Scientist: Which surface does this antibody Fv cover? Its target is an Hpt domain-containing protein from Phenylobacterium.

Target: MDDALVEVRRQFRQRCSGDLRALRSAMREPRGIAATSFQTMVHRISGIAGTLGFPELGAAAVEVDRDFSRDAEISLAGLQRLEIALAEVAEPPGDLSAR

Starting Fv: VH: QVQLPESGPRLVKPSETLSLTCSVSGEINSSASSYWTWIRQHPGKGLEWIGNIRVNGNTNYSPSLKTRLTISIDTSKNQFYLRLNSATAADTAVYYCARLTFIYSRYRGYNRLYIVWGQGTTVTVSS VL: DIVMTQSPLSLPVTPGEPASISCRSSQSLLDDDGNNVLDWYLQKPGQSPQLLIYLASNRESGVPDRFSGSGSGTYFTLKISRVEAEDVGVYYCMQTLQFPFTFGQGTKVEIK

Here is the predicted structure of the unmutated complex.
């Protein structure tokens, strides 16, 4: 595997940890899932996750991103699927005791 | 469109539980962007947001009512509920259920909350 | 909590006169997208509140153009260019930027 591609995947997984926190925060806030920053996050994941080797995350993000393309309410099932997929991809905080 | 009739006893004795039901005329269980909400209006006074619930069970409560307040939802019946324990005369009000829905307009590049109000029901707390 | 303060609380008007209502918030109502998350409602006698203005300045569909909203951050104004008899009722500003959602005290507009 190309060392550059391995590093890109690692950085993506680290970013997914922040994305997961942002999704959970957006789900608690009154306007969070409609914010432009949240929509941009979802769109980015939908565009890259599959090609980086995370097809379920990519598919979940595509479904949510499609809701933003329609003048429709955002699916709860779609948001829950995205949360689960993010949690499976996200890299744990770098403070691991396994030394 | 969506209608939200409120129902429940209109007279409540002090110290008892105020209980109301909101019946939703549409499907309730599919929306992540809807906040199923209770708002009240005291006699001769203004509007007060009480709290809400989302279909996943998450609630937000007014801090002044939080210790006495329970909002619950039954998606199979398309209903959500208000329970306010230890009622006092200060709880006398018109109670509204409401659906607060976030609507995104990608075409216009902004987002807003849309509110559908119930008709309101008067609850009197008196001996 | 965001405190919403309306002024005046009572506003008698003669039909055909302009009216102006202010709303001040204890903290900024700007969201991350630059929207002012403040709505104006009218509650006519015996009715549920109805939306007039959303996001500080946008007129809801079906609302006459004599209603306008302005302001940003912490200070907002609703104007009625020429009050009509059907405009009587209590006007509320409301913020939905953060929980708990809060209303102004209301401004009772009535014909003098």
């Amino acid at each position: 595997m190309d060392d550059a591609l391995v590093e890109v995947r690692r950085q993506f997984r680290q970013r997914c940890s922040g994305d997961l926190r942002a999704l959970r925060s957006a789900m608690r806030e009154p306007r969070g899932i409609a914010a432009t920053s949240f929509q941009t996050m979802v769109h980015r994941i939908s565009g890259i996750a599959g090609t980086l080797g995370f097809p379920e995350l990519g598919a979940a993000a595509v479904e949510v991103d499609r809701d933003f393309s329609r003048d429709a309410e955002i699916s709860l099932a779609g948001l829950q699927r995205l949360e689960i997929a993010l949690a499976e991809v996200a890299e744990p905080p770098g403070d691991l005791s396994a030394r | 469109q969506v209608q939200l009739p409120e129902s429940g006893p209109r007279l409540v004795k002090p110290s008892e539980t105020l209980s109301l039901t909101c019946s939703v005329s549409g499907e309730i269980n599919s929306s992540a962007s809807s906040y199923w909400t209770w708002i009240r209006q005291h006699p001769g006074k203004g509007l007060e947001w009480i709290g809400n619930i989302r279909v996943n069970g998450n609630t937000n409560y007014s801090p002044s009512l939080k210790t006495r307040l329970t909002i619950s939802i039954d998606t199979s019946k398309n209903q959500f509920y208000l329970r306010l324990n230890s009622a006092t005369a200060a709880d006398t009000a018109v109670y509204y259920c409401a659906r607060l829905t976030f609507i995104y307009s990608r075409y216009r590049g902004y987002n807003r909350l849309y509110i559908v109000w119930g008709q309101g029901t008067t609850v009197t707390v008196s001996s | 909590d965001i405190v919403m303060t309306q002024s005046p609380l009572s506003l008698p008007v003669t039909p055909g006169e302009p009216a102006s209502i202010s709303c001040r918030s204890s903290q900024s109502l700007l969201d991350d997208d630059g929207n002012n998350v403040l709505d104006w409602y009218l509650q006519k006698p015996g009715q549920s509140p109805q939306l007039l203005i959303y996001l500080a300045s946008n007129r809801e569909s079906g609302v006459p153009d004599r209603f306008s909203g302005s302001g940003s951050g912490t200070y907002f104004t609703l104007k009625i260019s020429r009050v009509e008899a059907e405009d009587v009722g209590v006007y509320y500003c409301m913020q939905t930027l953060q929980f708990p959602f809060t209303f102004g005290q209301g401004t009772k507009v009535e014909i003098k």

Colleague: It covers two loops and their adjoining helices. One stretch presents Pro30, Arg31 and Thr36, the other Glu73, Ile74 and Leu76. Numbering is sequential along each chain. Binder residues are marked heavy or light, and the rest are the target's. All structures and binding effects here are predicted, not measured.

Scientist: Could light Asp33Ile cost the binder some grip?

Colleague: Yes, the predicted grip loosens against the starting design, our first reference. This CDR-L1 aspartate hydrogen-bonds to the side chain and backbone of target Thr36. An isoleucine side chain cannot do that, a likely cause, though the mutant's placement is uncertain.

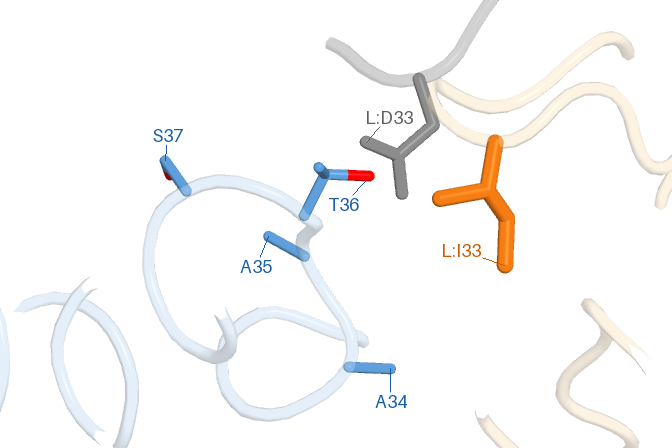
Light Asp33Ile near target Thr36, with the old side chain gray, the new one orange and target residues blue. Dashes in these pictures mark polar contacts in a single prediction; the text counts only contacts that most of the models share.

Scientist: How does light Leu55Phe affect the favourability of binding?

Colleague: It is predicted to be about the same, so the reference stays. Either CDR-L2 side chain only grazes target Arg31. Heavy Asn111 loses its backbone hydrogen bond to that arginine, at no evident net cost.

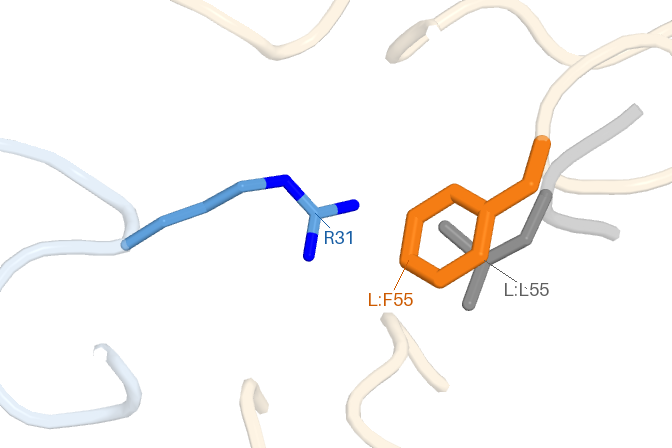
Light Leu55Phe beside target Arg31.

Scientist: Does light Asp33Tyr retain, exceed or fall short of the reference's binding?

Colleague: It falls short in the prediction, and no reliable arrangement emerges. Tyrosine can hydrogen-bond, but its bulky, neutral side chain is probably a poor substitute for a short carboxylate at target Thr36.

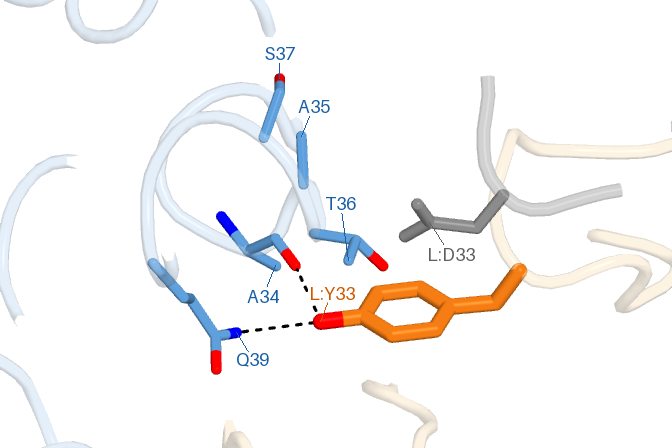
Light Asp33Tyr near target Thr36 and Gln39.

Scientist: Could heavy Asn111Ser loosen the grip?

Colleague: No, the modelled grip tightens, and this mutant becomes the reference. In CDR-H3, asparagine rests against target Ala34 and bonds to Arg31 through its backbone. Serine gives up that packing but keeps the bond, and its hydroxyl also reaches Arg31, which may explain the gain. Heavy Ser30 also picks up a backbone hydrogen bond with target Leu76.

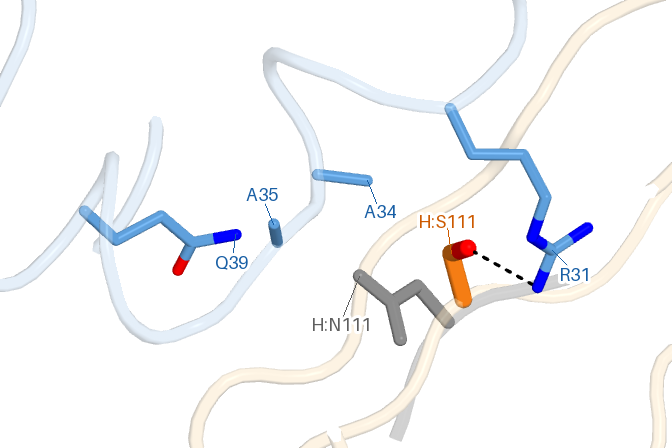
Heavy Asn111Ser with target Arg31 and Ala34.

Scientist: What does heavy Ser105Asn do to the favourability of binding?

Colleague: It goes down in the prediction. This CDR-H3 serine hardly reaches target Asp71, whereas asparagine lies against it and hydrogen-bonds to it. But heavy Arg106 loses its backbone bond to Asp71, so the new contact may displace a more useful one.

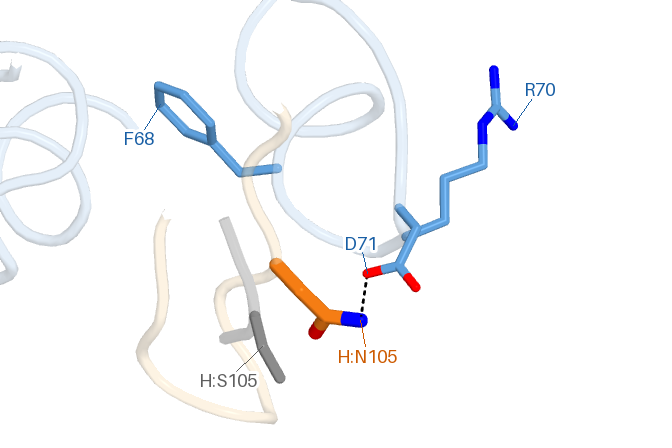
Heavy Ser105Asn near target Phe68, Arg70 and Asp71.

Scientist: How does light Asp33Leu + light Leu55Val compare with the reference?

Colleague: Its predicted binding falls far short. The mutant cannot be placed reliably, so its contacts are unknown. Removing the aspartate that bonds to target Thr36 is again a plausible cause, but the two mutations are not separated.

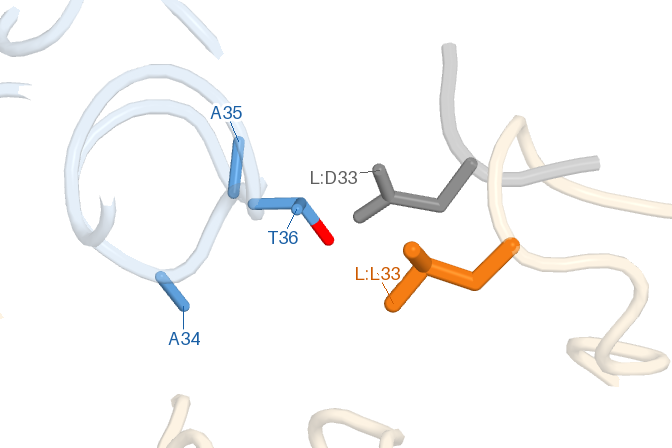
Light Asp33Leu near target Ala34, Ala35 and Thr36.

Scientist: Could heavy Ser31Arg + heavy Ala32Met cost some grip?

Colleague: No, the computed grip tightens, and both enter the reference. Previously, in CDR-H1, the serine touches target Glu73, while the alanine pairs backbones with Ile74 and nestles against Ile74, Leu76 and Leu79. Now the arginine pairs backbones with Leu76, and methionine only brushes Glu73 and Leu76. Heavy Ser30 moves its backbone bond to target Ala77, and heavy Ser33 gains hydrogen bonds to Glu73. The loop seems to reseat, and this mutant alone cannot assign the credit.

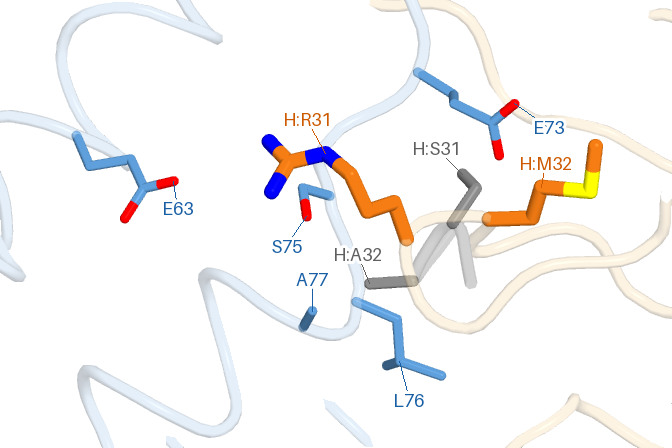
Heavy Ser31Arg + heavy Ala32Met near target Glu73, Leu76 and Ala77, with the old binder laid onto the new pose.

Scientist: How does favourability respond to heavy Ser34Asn + heavy Leu113Ile?

Colleague: It is predicted to drop sharply. Heavy Ser34 in CDR-H1 bonds to target Glu73 through backbone and side chain, while asparagine makes no lasting contact. Heavy position 113, in CDR-H3, has no steady target contact either way. Heavy Arg31 gains a salt bridge to Glu73, but nearby backbone bonds vanish. A disturbed CDR-H1 may be responsible, though either mutation could contribute.

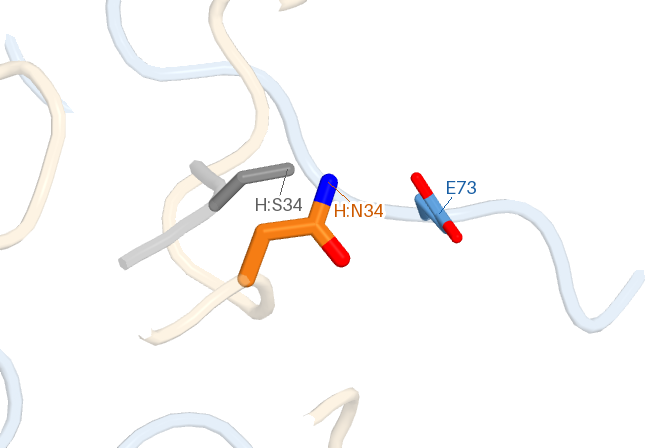
Heavy Ser34Asn beside target Glu73.

Scientist: Does heavy Ser111Gln + light Val37Ser match, exceed or trail the reference?

Colleague: It trails far behind in predicted binding. Glutamine loses serine's hydrogen bonds to target Arg31, perhaps because it is too long. In CDR-L1, the new serine bonds to Arg31 where valine offers packing, and the CDR-H1 backbone bonds rearrange too. Neither mutation can be blamed alone.

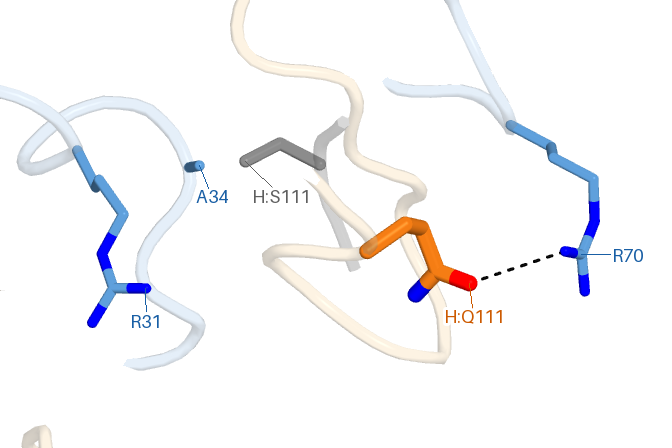
Heavy Ser111Gln with target Arg31, Ala34 and Arg70.

Scientist: Could heavy Ser33Asn weaken the hold?

Colleague: Yes, the modelled hold weakens. Asparagine keeps this CDR-H1 serine's bond to the target Ile74 backbone and adds packing against target Ile33 and Ile74. However, it loses the bonds to Glu73, and heavy Ser34 loses its backbone bond there too. The extra packing apparently does not repay the rearrangement.

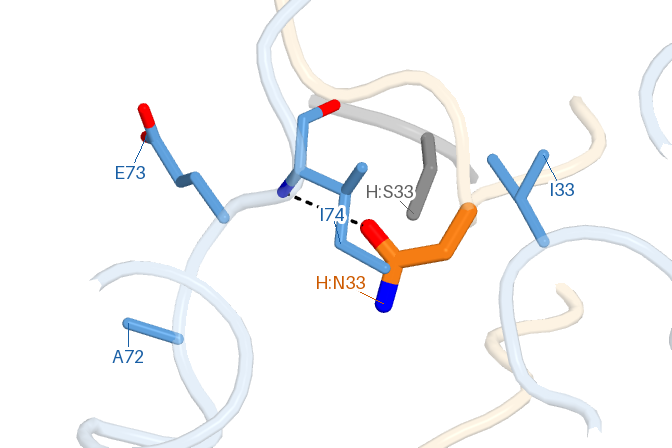
Heavy Ser33Asn near target Ile33, Glu73 and Ile74, with the old binder laid onto the new pose.

Scientist: How is the favourability of binding affected by heavy Asn56Leu?

Colleague: It falls steeply in the prediction. This CDR-H2 asparagine lies against target Leu76; leucine does too, and also reaches Gln80. The contacts do not explain the loss.

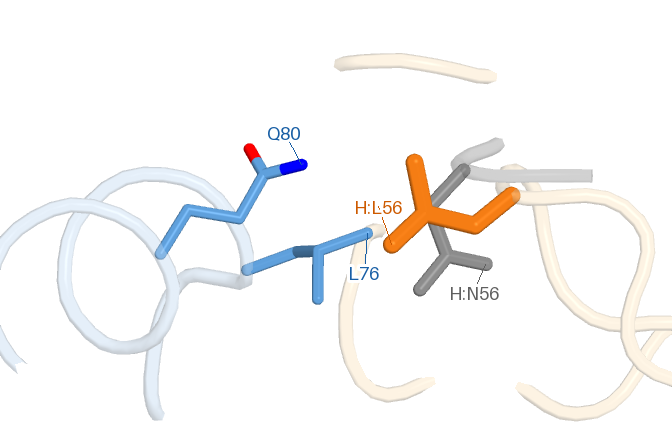
Heavy Asn56Leu beside target Leu76 and Gln80.

Scientist: Where does heavy Arg31Ser stand against the reference?

Colleague: It exceeds it in predicted binding and becomes the reference. The restored serine hydrogen-bonds to target Glu73, and heavy Ser30 takes over arginine's backbone bond with Leu76. Heavy Met32 now pairs backbones with Ile74 and settles against Leu76, although heavy Ser33 loses its bonds to Glu73. Since the arginine is dispensable, methionine appears to be the useful half of the earlier pair.

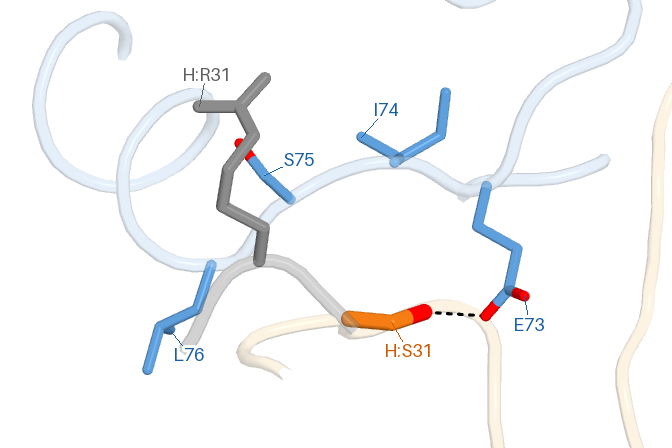
Heavy Arg31Ser near target Glu73, Ile74 and Leu76, with the old binder laid onto the new pose.

Scientist: Could heavy Met32Leu cost some grip?

Colleague: Yes, the predicted grip loosens greatly. Leucine keeps the backbone bond with target Ile74 and the packing against Leu76 and Leu79, so local contacts give no explanation. Farther off, heavy Gly109 and heavy Ser111 lose hydrogen bonds to target Thr36 and Ala34, respectively. The branched side chain may shift how the Fv sits.

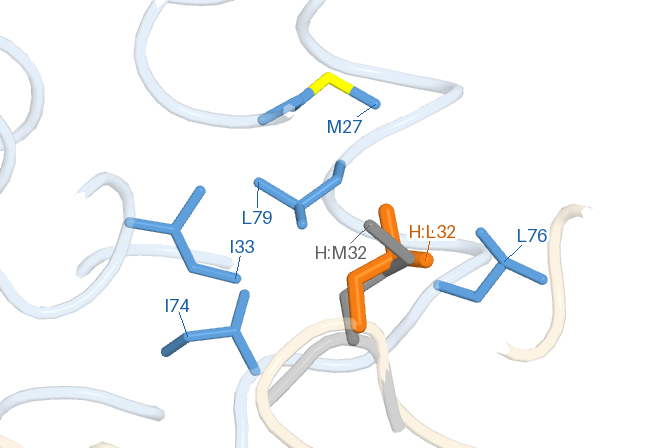
Heavy Met32Leu among target Ile74, Leu76 and Leu79.

Scientist: What happens to favourability with heavy Ser111Pro?

Colleague: It is computed to fall a long way. Serine bonds to target Arg31 and the Ala34 backbone. Proline touches both but has neither a hydroxyl nor a backbone NH, and the missing bonds probably matter. Heavy Tyr104 and heavy Arg106 also lose contacts, suggesting a wider disturbance of CDR-H3.

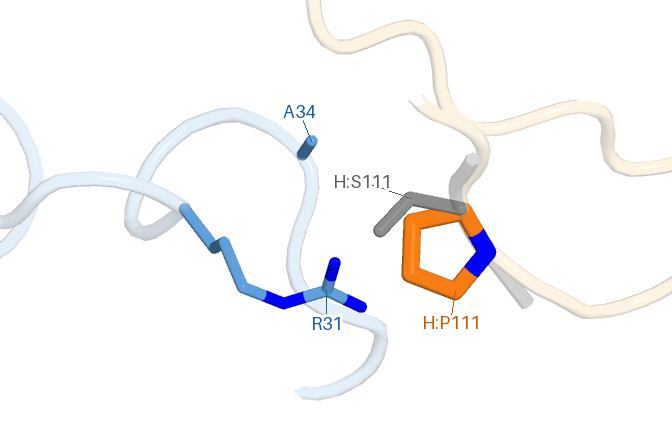
Heavy Ser111Pro with target Arg31 and Ala34.

Scientist: Does heavy Arg106Glu + light Phe101Leu retain, exceed or fall short of the reference's binding?

Colleague: It roughly retains it in the prediction, and the reference stays. In CDR-H3, glutamate replaces arginine's salt bridge to target Asp65 with a nearby like charge, yet keeps the contacts with Gln39, Phe68 and Asp71. In CDR-L3, leucine covers target Pro30 as phenylalanine does. Added packing by heavy Met32 and heavy Phe102 may compensate, or the bridge may contribute little.

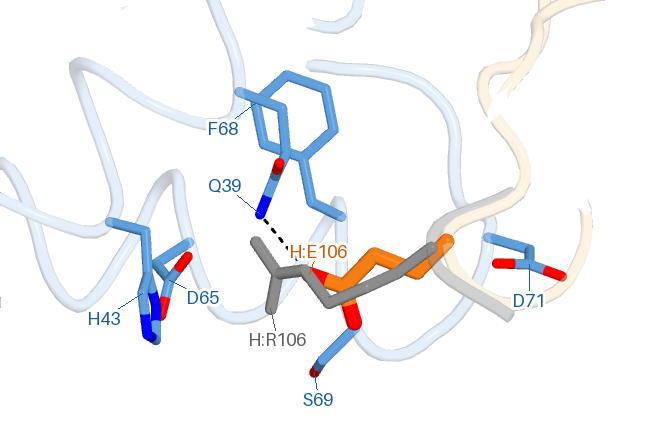
Heavy Arg106Glu among target Gln39, Asp65, Phe68 and Asp71.

Scientist: Could heavy Met32Ala + heavy Ser111Asp loosen the grip?

Colleague: Yes, the modelled grip is far looser. Alanine keeps the backbone bond with target Ile74 but no longer reaches Leu79. Aspartate loses serine's contacts with Arg31 and Ala34, despite a charge that might seem to suit arginine. Both mutations could contribute.

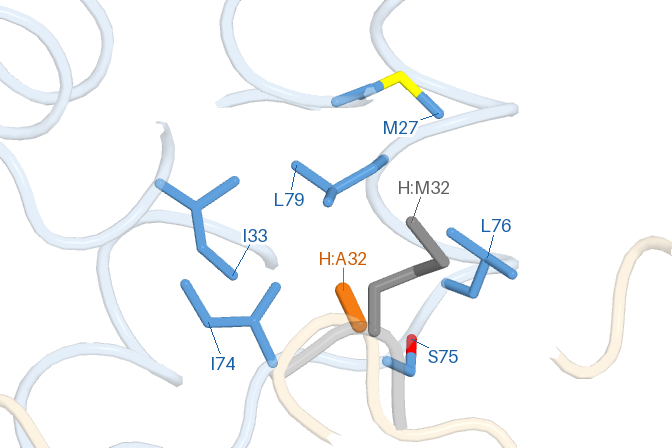
Heavy Met32Ala among target Ile74, Leu76 and Leu79.

Scientist: Which design is best overall?

Colleague: The one carrying heavy Ala32Met + heavy Asn111Ser. It is predicted to bind far better than the start, with a confidently modelled interface.

Final Fv: VH: QVQLPESGPRLVKPSETLSLTCSVSGEINSSMSSYWTWIRQHPGKGLEWIGNIRVNGNTNYSPSLKTRLTISIDTSKNQFYLRLNSATAADTAVYYCARLTFIYSRYRGYSRLYIVWGQGTTVTVSS VL: DIVMTQSPLSLPVTPGEPASISCRSSQSLLDDDGNNVLDWYLQKPGQSPQLLIYLASNRESGVPDRFSGSGSGTYFTLKISRVEAEDVGVYYCMQTLQFPFTFGQGTKVEIK

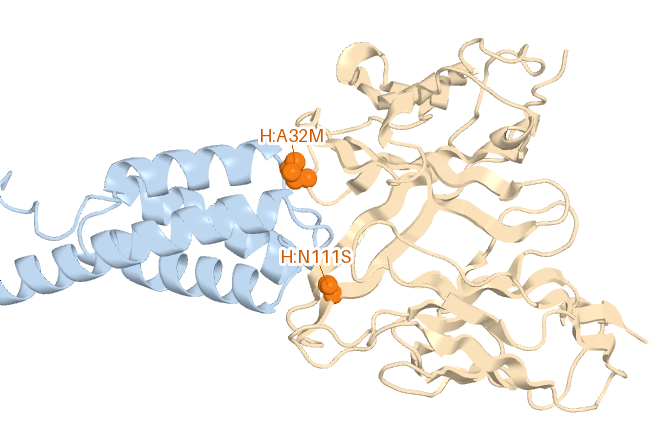
The final complex, with the target pale blue, the binder pale orange, and the side chains from heavy Ala32Met + heavy Asn111Ser as orange spheres.

Scientist: What does this target want from a binder?

Colleague: Around target Glu73, the predictions favor small polar side chains, with serines at heavy 31, 33 and 34 and a salt bridge from heavy Arg99. CDR-H1 pairs backbones with Ile74 and Leu76, while a flexible methionine at heavy 32 covers Leu76 and Leu79. On the other stretch, they favor a small hydroxyl at heavy 111 for Arg31 and Ala34, and aspartate at light 33 for Thr36. Hydrophobic side chains at light 99 and 101 cover Pro30, and heavy Tyr104 spans Ala34 to Gln39 and reaches Phe68.

They disfavor hydrophobic or aromatic residues at light 33, leucine at heavy 32 or 56, asparagine at heavy 33 or 105, and proline at heavy 111. Glutamine or aspartate at heavy 111 and asparagine at heavy 34 are suspect, though seen only in pairs. Overall, they favor side chains that fit the existing hydrogen-bond network over ones that merely add contacts.